# A minibinder against a bacterial BrnT family toxin

Target, a BrnT family toxin: MFTWDITKAITNHKKHGVSFEEATTIFVDADALDGDDLRHSAHERRRRRIGRSLSGRILFVVYTIRRRGHEKETIRLISARQASRKERQAYTGLAN

Starting minibinder: SEEEIKEYLKRKIKKAKNFEEFKKYIFKLAFEIAEEFMEENEGKSKKERAKAFKKVQKKFQKKESTFLKEFKKRIKQ

Folding the sequences together gives this model.
């Protein structure tokens, strides 16, 4: 399921105009591009995902995966923003 | 229940007093729909999930548009 730091969600929304609630919806996009976020993987395995939200925006989301015992994996959101022009082009070219 | 949570959020959207409140509850509703989608489509193929995603996105955007139209009417008065 999904979790995040509430203070980070507030600052991220003010900075980027993207709520973490909207950001979670890109995880239902089967055509999303997903990979390691190598710039920031020094201690925590961070991933990045480019996908289309339920509202139709293409977002760039940084997250980690946490697993505790027998529970389903938890996706922890770190940051979310609209995808850049290059990121949208990468997504659109692969979705077609 | 998930239906009770979604109905609560729909009521909050219908009573929103400003655009910030409206967007907050719209995206809370979107979050609930996404969690439900992931549970219902767990184990399906990528092709099946992609087809289902397009349907749920279209349905959500139609509902969002309707809510937005009603919100705009409400704040004009």
């Amino acid at each position: 399921m999904f979790t995040w730091d509430i203070t980070k969600a507030i600052t991220n929304h003010k900075k980027h105009g993207v709520s973490f609630e909207e950001a979670t919806t890109i995880f239902v996009d089967a055509d999303a591009l997903d990979g390691d976020d190598l710039r920031h993987s020094a201690h925590e395995r961070r991933r990045r995902r480019i996908g289309r939200s339920l509202s139709g925006r293409i977002l760039f989301v940084v997250y980690t995966i946490r697993r505790r015992g027998h529970e389903k994996e938890t996706i922890r959101l770190i940051s979310a923003r609209q995808a850049s022009r290059k990121e949208r082009q990468a997504y659109t070219g692969l979705a077609n | 229940s998930e239906e009770e949570i979604k109905e609560y959020l729909k009521r909050k959207i219908k009573k929103a007093k400003n655009f910030e409140e409206f967007k907050k509850y719209i995206f809370k509703l979107a979050f609930e729909i996404a969690e439900e989608f992931m549970e219902e489509n767990e184990g399906k193929s990528k092709k099946e999930r992609a087809k289902a995603f397009k349907k749920v996105q279209k349905k959500f955007q139609k509902k969002e548009s309707t809510f937005l139209k009603e919100f705009k009417k409400r704040i004009k008065q």

Nothing was measured in the laboratory: all structures were predicted, and each effect was judged from the modelled interface.

## Contacts along the second and third helices

The first design carried E35Q/E64S and was far less likely to bind than the starting binder, by the model. In the binder's second helix, Glu35 had rested against target Phe2, which glutamine only grazed. In the third helix, the shorter Ser64 gave up the hydrogen bond from Glu64 to target Ser55, and binder Gln61 lost its bond to the backbone of target Leu54. Either loosened region could have contributed.

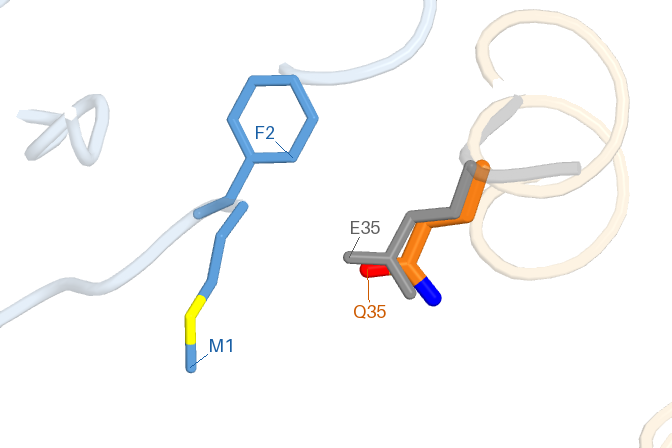
E35Q beside target Met1 and Phe2, with the old side chain in gray, the new one in orange and target residues in blue. The close-ups each come from a single predicted structure, whose polar contacts are dashed; the discussion ignores those that don't recur across predictions.

With F27H/M38E, computed binding went down sharply. Binder His27 kept the phenylalanine's contact with target Glu22 and added a hydrogen bond to target Ser19. Binder Met38, however, had covered target Phe2 and Val28, and glutamate reached only the valine. Binder Phe31 also left target Trp4, and binder Glu35 left Phe2. A charge beside this nonpolar patch may have cost more than the new bond returned.

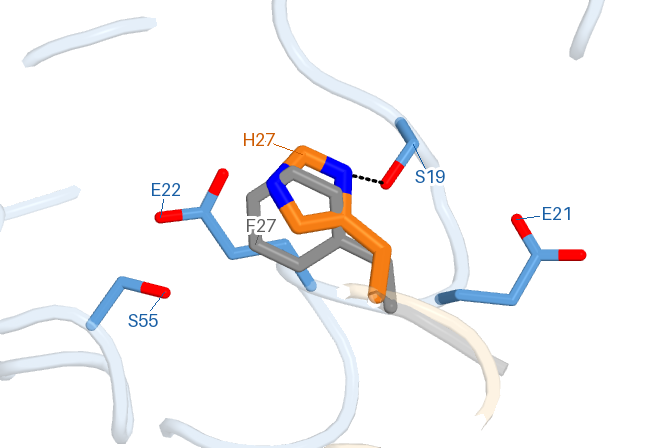
F27H with target Ser19, Glu21, Glu22 and Ser55.

K28R/F53L came out far behind in the prediction. Arginine kept the positive charge of binder Lys28 but not its salt bridge to target Glu21. Binder Leu53 still met target Val28 and Asp29, yet fell short of target Arg52 and Leu54, which the phenylalanine ring had reached. Binder Gln57 and Gln61 lost backbone bonds nearby. Both mutations preserved chemical class, so shape and reach probably mattered.

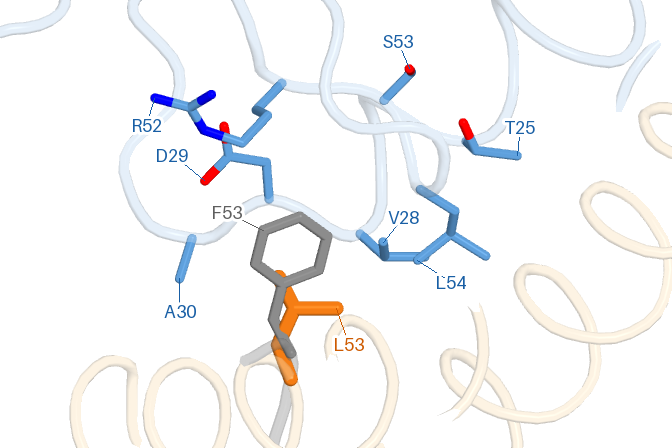
F53L with target Thr25, Val28, Asp29, Ala30 and Arg52 to Leu54.

E35Q/R49H/Q61N was expected to hurt greatly. Binder Gln35 stayed on target Phe2 this time, and His49 lay against target Val28 and Ala30, improving on the arginine's faint contact. But binder Asn61, one carbon shorter than glutamine, no longer bonded to the backbone of target Leu54 and Ser55, and binder Glu64 also let go of Ser55. The weakened hold on that loop was a plausible cause.

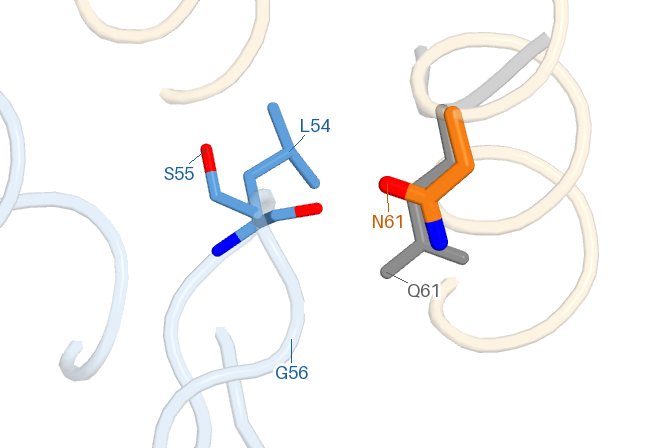
Q61N with target Leu54, Ser55 and Gly56.

## The aromatic patch and the Leu54 loop

F31M/F53Y came out ahead in the prediction and became the current lead. Binder Met31 fitted against target Phe2, Trp4, Glu21 and Thr24, just as phenylalanine had. Binder Tyr53 stayed on target Val28 and Asp29 and now hydrogen-bonded to the backbone of target Arg52, while binder Gln61 lost its bond to the backbone of target Ser55. Tyrosine offers a polar tip on a nonpolar ring, which may have suited this mixed surface, though the flexible methionine could also have helped.

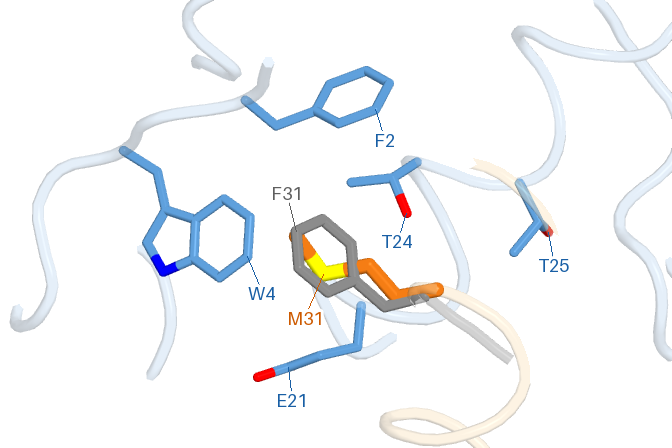
F31M with target Phe2, Trp4, Glu21, Thr24 and Thr25.

Computed binding fell steeply when A34S/E64D was made in the new lead. Binder Ser34 sat against target Thr25 as alanine had, while the shortened Asp64 lost the hydrogen bond to target Ser55. That loss was the visible change, but serine also favors helices less than alanine and may have placed a hydroxyl where it lacked a partner.

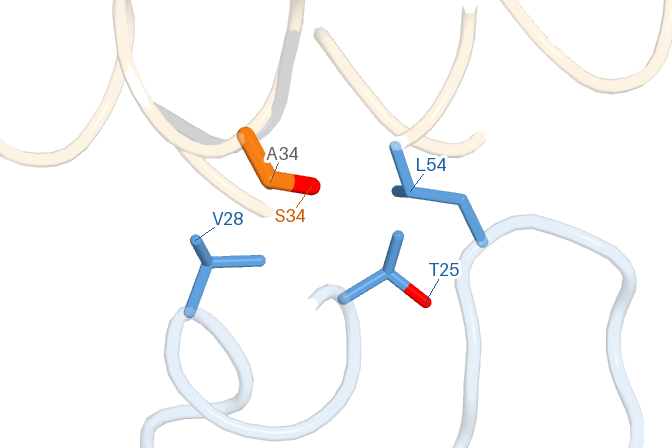
A34S with target Thr25, Val28 and Leu54.

The design with E35L/E36K/Q57R was more likely to bind, by the model, and took over as the current lead. Binder Leu35 gave target Phe2 a nonpolar neighbor in place of a charged one, while position 36 made no lasting contact before or after. Binder Arg57 exchanged the glutamine's bond to the backbone of target Ser53 for contact with target Arg52 and Leu54, despite the like charge of Arg52. Binder Tyr53 gained bonds to the backbone of target Thr25 and Leu54, and binder Ala34 reached target Val28. The fit appeared closer, but no single mutation could be credited.

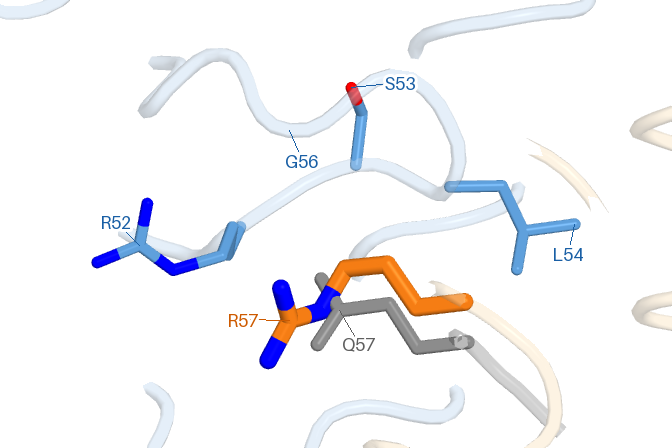
Q57R with target Arg52, Ser53, Leu54 and Gly56.

## The second helix and the acidic edge

F27E/A30L/L35H left the design far behind the current lead in the prediction. Binder Phe27 had lain across target Glu21, Glu22 and Ser55; glutamate bonded to target Ser19 but brought its charge close to Glu21. Binder Leu30 extended the alanine's contact with target Leu54 to target Glu22 and Thr25. Meanwhile binder His35 and Met31 both came away from target Phe2, and the salt bridge from binder Lys28 to Glu21 broke. Repulsion and crowding may have shifted the helix.

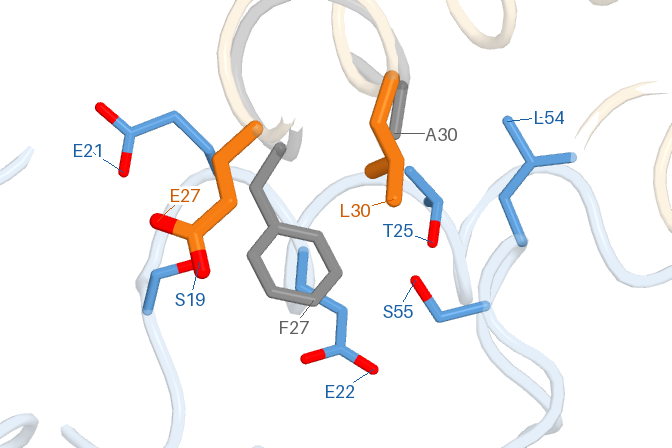
F27E and A30L with target Ser19, Glu21, Glu22, Thr25, Leu54 and Ser55.

M31W/A50G made binding far less likely, by the model, which could not place the binder with any certainty. There were therefore no new contacts to interpret. Tryptophan may have been too bulky for the space binder Met31 filled beside target Phe2 and Trp4. Binder Ala50 had only brushed target Ala30 and Asp31, but glycine there could have destabilized the third helix.

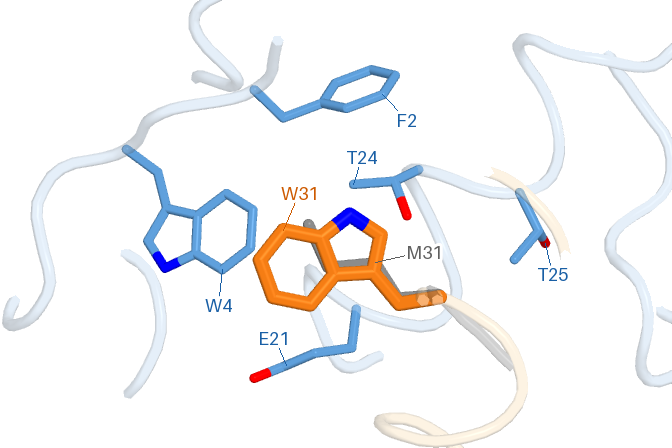
M31W with target Phe2, Trp4, Glu21, Thr24 and Thr25.

A large drop in computed binding followed F27L/F37Y. Binder Leu27 kept contact with target Glu22 but lost the ring's reach to target Glu21 and Ser55. Binder Tyr37 met target Val28 as phenylalanine had. Binder Gln61 and Glu64 also released the target's Leu54–Ser55 loop, suggesting that changes in the second helix had disturbed the seating of the third.

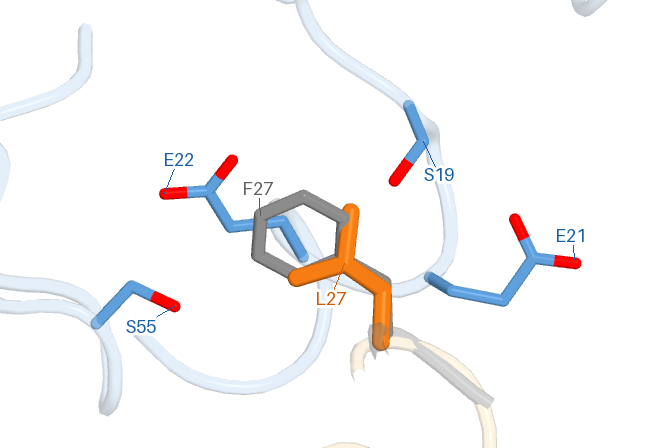
F27L with target Ser19, Glu21, Glu22 and Ser55.

With F27D/M38G, computed binding went up, and this design became the current lead. Binder Asp27 traded the ring's contacts for a hydrogen bond to target Ser19, although it sat near the like-charged target Glu22. Binder Lys23 formed a salt bridge with that glutamate, while itself approaching the positive target Arg57. Binder Gly38 gave up target Phe2 and scarcely reached target Val28, which binder Ala34 also left. Histidine and glutamate had bonded to Ser19 in designs that fell behind, so that bond alone did not explain the gain.

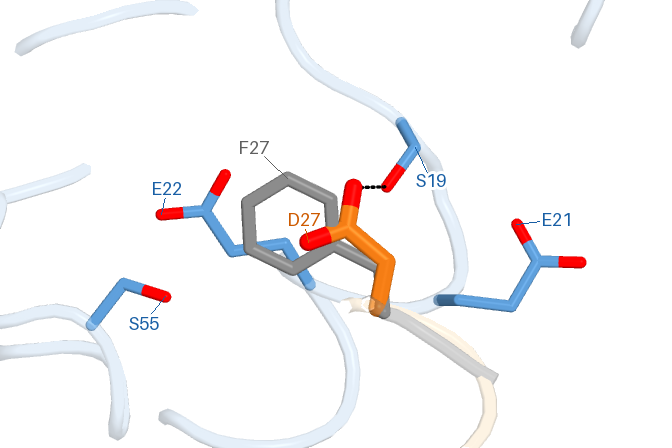
F27D with target Ser19, Glu21, Glu22 and Ser55.

K23Y/D27E/A34P was expected to hurt severely, and no reliable arrangement of the complex emerged. Tyrosine removed the charge that binder Lys23 had offered target Glu22, and glutamate lengthened the side chain that had bonded to target Ser19. Proline, replacing binder Ala34 opposite target Thr25, was a natural suspect because it interrupts a helix's backbone hydrogen bonds, though its effect was not isolated.

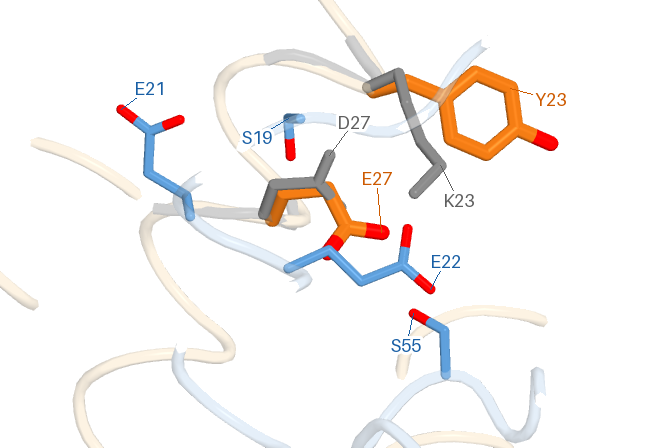
D27E and K23Y, laid onto the earlier design's pose, with target Ser19, Glu21, Glu22 and Ser55.

M31K/R49K came out about level in the prediction, and the lead was kept. Binder Lys31 lost target Phe2 but retained the methionine's contacts with target Trp4, Glu21 and Thr24, presumably because lysine's long carbon chain can stand in for methionine. Binder Lys49 had less contact with target Ala30 than arginine, at no evident net cost.

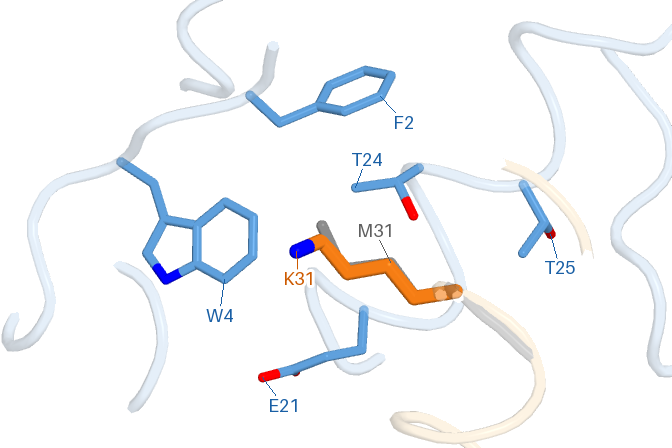
M31K with target Phe2, Trp4, Glu21, Thr24 and Thr25.

## The surface around Thr25 and Leu54

The A34V/R57P design was less likely to bind, by the model. Binder Val34 added target Val28 to the alanine's contact with target Thr25, whereas binder Pro57 kept target Leu54 but lost target Arg52. Binder Tyr53 lost its bond to the Thr25 backbone, and binder Lys46 and Arg49 left target Ala30. These losses along the third helix were consistent with distortion by proline, although the branched valine could also have changed the spacing.

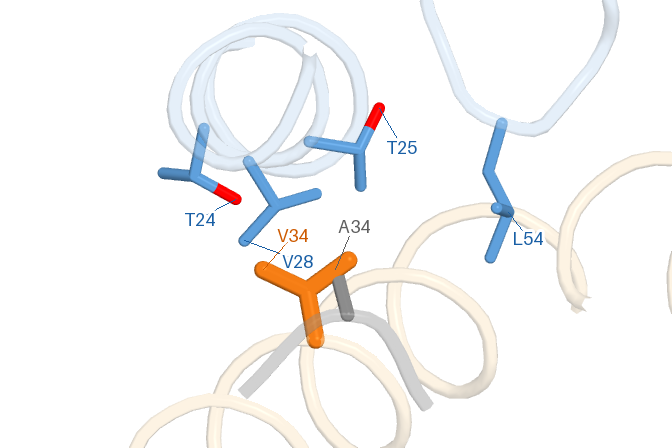
A34V with target Thr24, Thr25, Val28 and Leu54.

A30V/K46E sent computed binding far down. Binder Val30 touched target Thr25 as well as Leu54, but the salt bridge between binder Lys28 and target Glu21 disappeared, as it had in the design with leucine at position 30. Extra bulk there may have nudged the helix aside. Binder Glu46 largely lost the lysine's contact with target Ala30 and brought a negative charge toward a loop containing target Asp29 and Asp31.

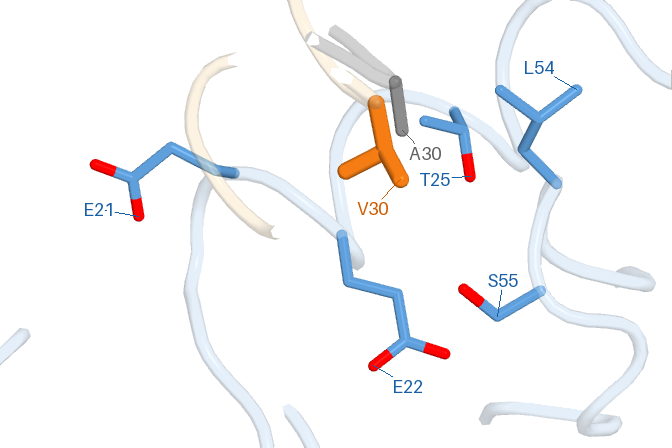
A30V with target Glu21, Glu22, Thr25, Leu54 and Ser55.

In the prediction, A34H/E64K finished well behind the current lead, by a large margin. Binder His34 spread beyond target Thr25 to target Phe2, Thr24 and Val28 and bonded to the Thr24 backbone. Binder Lys64 made only glancing contact with target Ser55, in place of the glutamate's hydrogen bond. The broader contact at position 34 either failed to offset that change or was itself a sign of crowding.

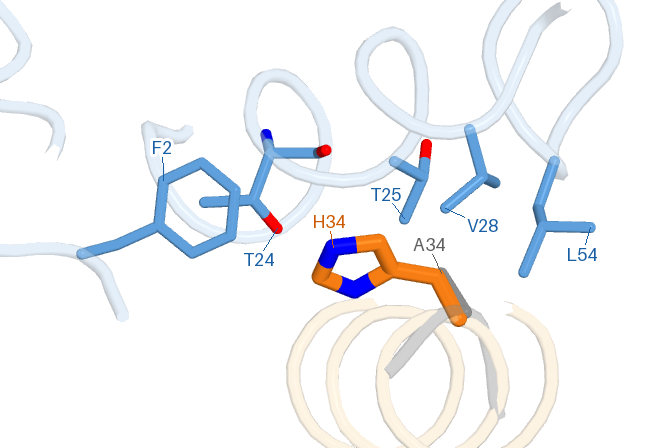
A34H with target Phe2, Thr24, Thr25, Val28 and Leu54.

The model rated L35R/R57Y/F60L far less likely to bind. Binder Arg35 abandoned target Phe2, as did binder Met31. Binder Tyr57 kept target Arg52 and Leu54 and added target Gly56, while the smaller binder Leu60 still touched Leu54. Binder Ala30 lost Leu54, however, and binder Arg49 lost target Ala30. Thinner cover over Phe2 and Leu54 may have outweighed any relief from removing the like charge beside Arg52.

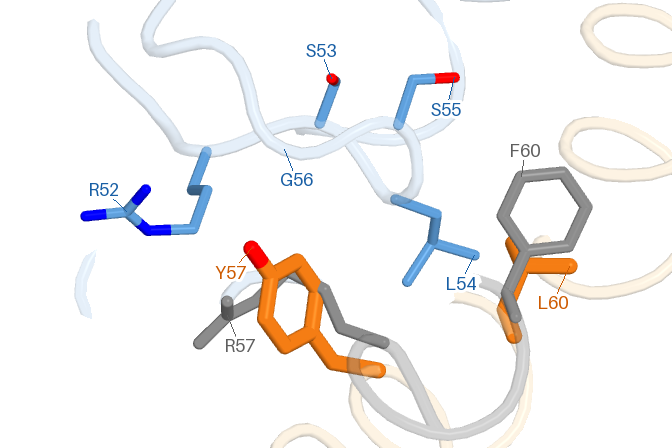
R57Y and F60L with target Arg52 to Gly56.

D27N/A34L was expected to hurt badly. Binder Asn27 preserved the hydrogen bond to target Ser19, but binder Lys23 lost its salt bridge to target Glu22. Binder Leu34 reached past target Thr25 to target Phe2, Thr24 and Val28, while binder Leu35 lost Phe2. As with histidine, a larger residue at position 34 touched more of the target in a design that fared worse, perhaps by wedging the surfaces apart.

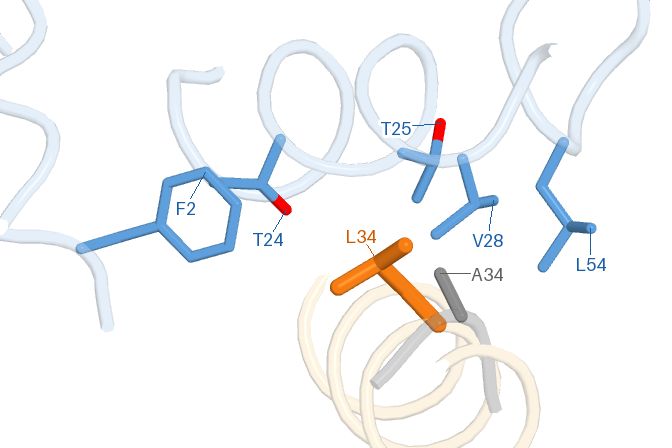
A34L with target Phe2, Thr24, Thr25, Val28 and Leu54.

With K23N/Q61L, computed binding was essentially unchanged, and the lead stayed in place. Binder Asn23 lost both the salt bridge to target Glu22 and the unfavorable approach to target Arg57, which may have cancelled out. Binder Leu61 still lay against target Ser55 but could not bond to the backbone of target Leu54, and binder Glu64 lost its bond to Ser55. Those hydrogen bonds thus appeared dispensable here, a caution against blaming earlier declines on them alone.

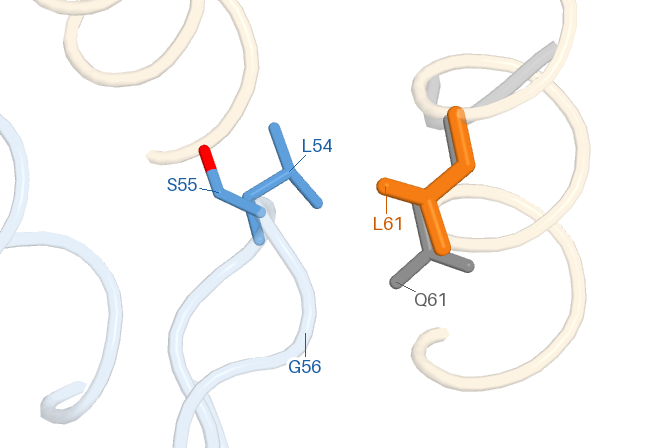
Q61L with target Leu54, Ser55 and Gly56.

## The whole interface

The best design combined F31M/F53Y, E35L/E36K/Q57R and F27D/M38G. It was far more likely to bind than the starting binder, by the model, and its interface was predicted with confidence.

Final minibinder: SEEEIKEYLKRKIKKAKNFEEFKKYIDKLAMEIALKFGEENEGKSKKERAKAYKKVRKKFQKKESTFLKEFKKRIKQ

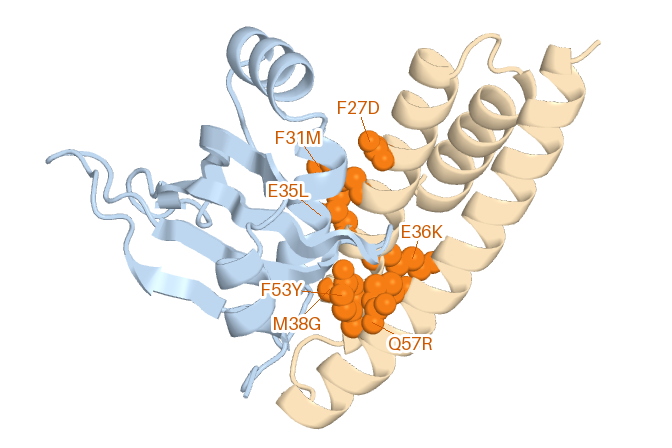
The final complex, with the target in pale blue, the binder in pale orange and side chains that differ from the start as orange spheres.

The predictions favored nonpolar cover for the target's exposed hydrophobic residues. Binder Met31 and Leu35 served the patch around target Phe2 and Trp4, binder Phe37 met target Val28, and binder Ala30, Ile33 and Phe60 gathered around target Leu54. A long, flexible side chain suited position 31, where lysine was also tolerated. Binder Tyr53 combined ring contacts with hydrogen bonds to the target backbone, and Arg57 beside it lay along target Arg52 and Leu54.

At the acidic edge, the predictions favored binder Asp27 facing target Ser19, introduced together with Gly38, and binder Lys28 paired with target Glu21. Every design that lost this salt bridge fell far behind, whereas the one from binder Lys23 could be spared. Binder Gln61 and Glu64 held the target's Leu54–Ser55 loop, and designs that shortened either fared poorly, although leucine was accepted at 61.

The models favored keeping alanine at binder positions 30 and 34, since every design that replaced either came out behind. They also disfavored designs with proline in the contacting helices, tryptophan at 31, or histidine or arginine at 35. Because mutations always came in groups, these preferences remained inferences, but close fit appeared to count for more than added contact.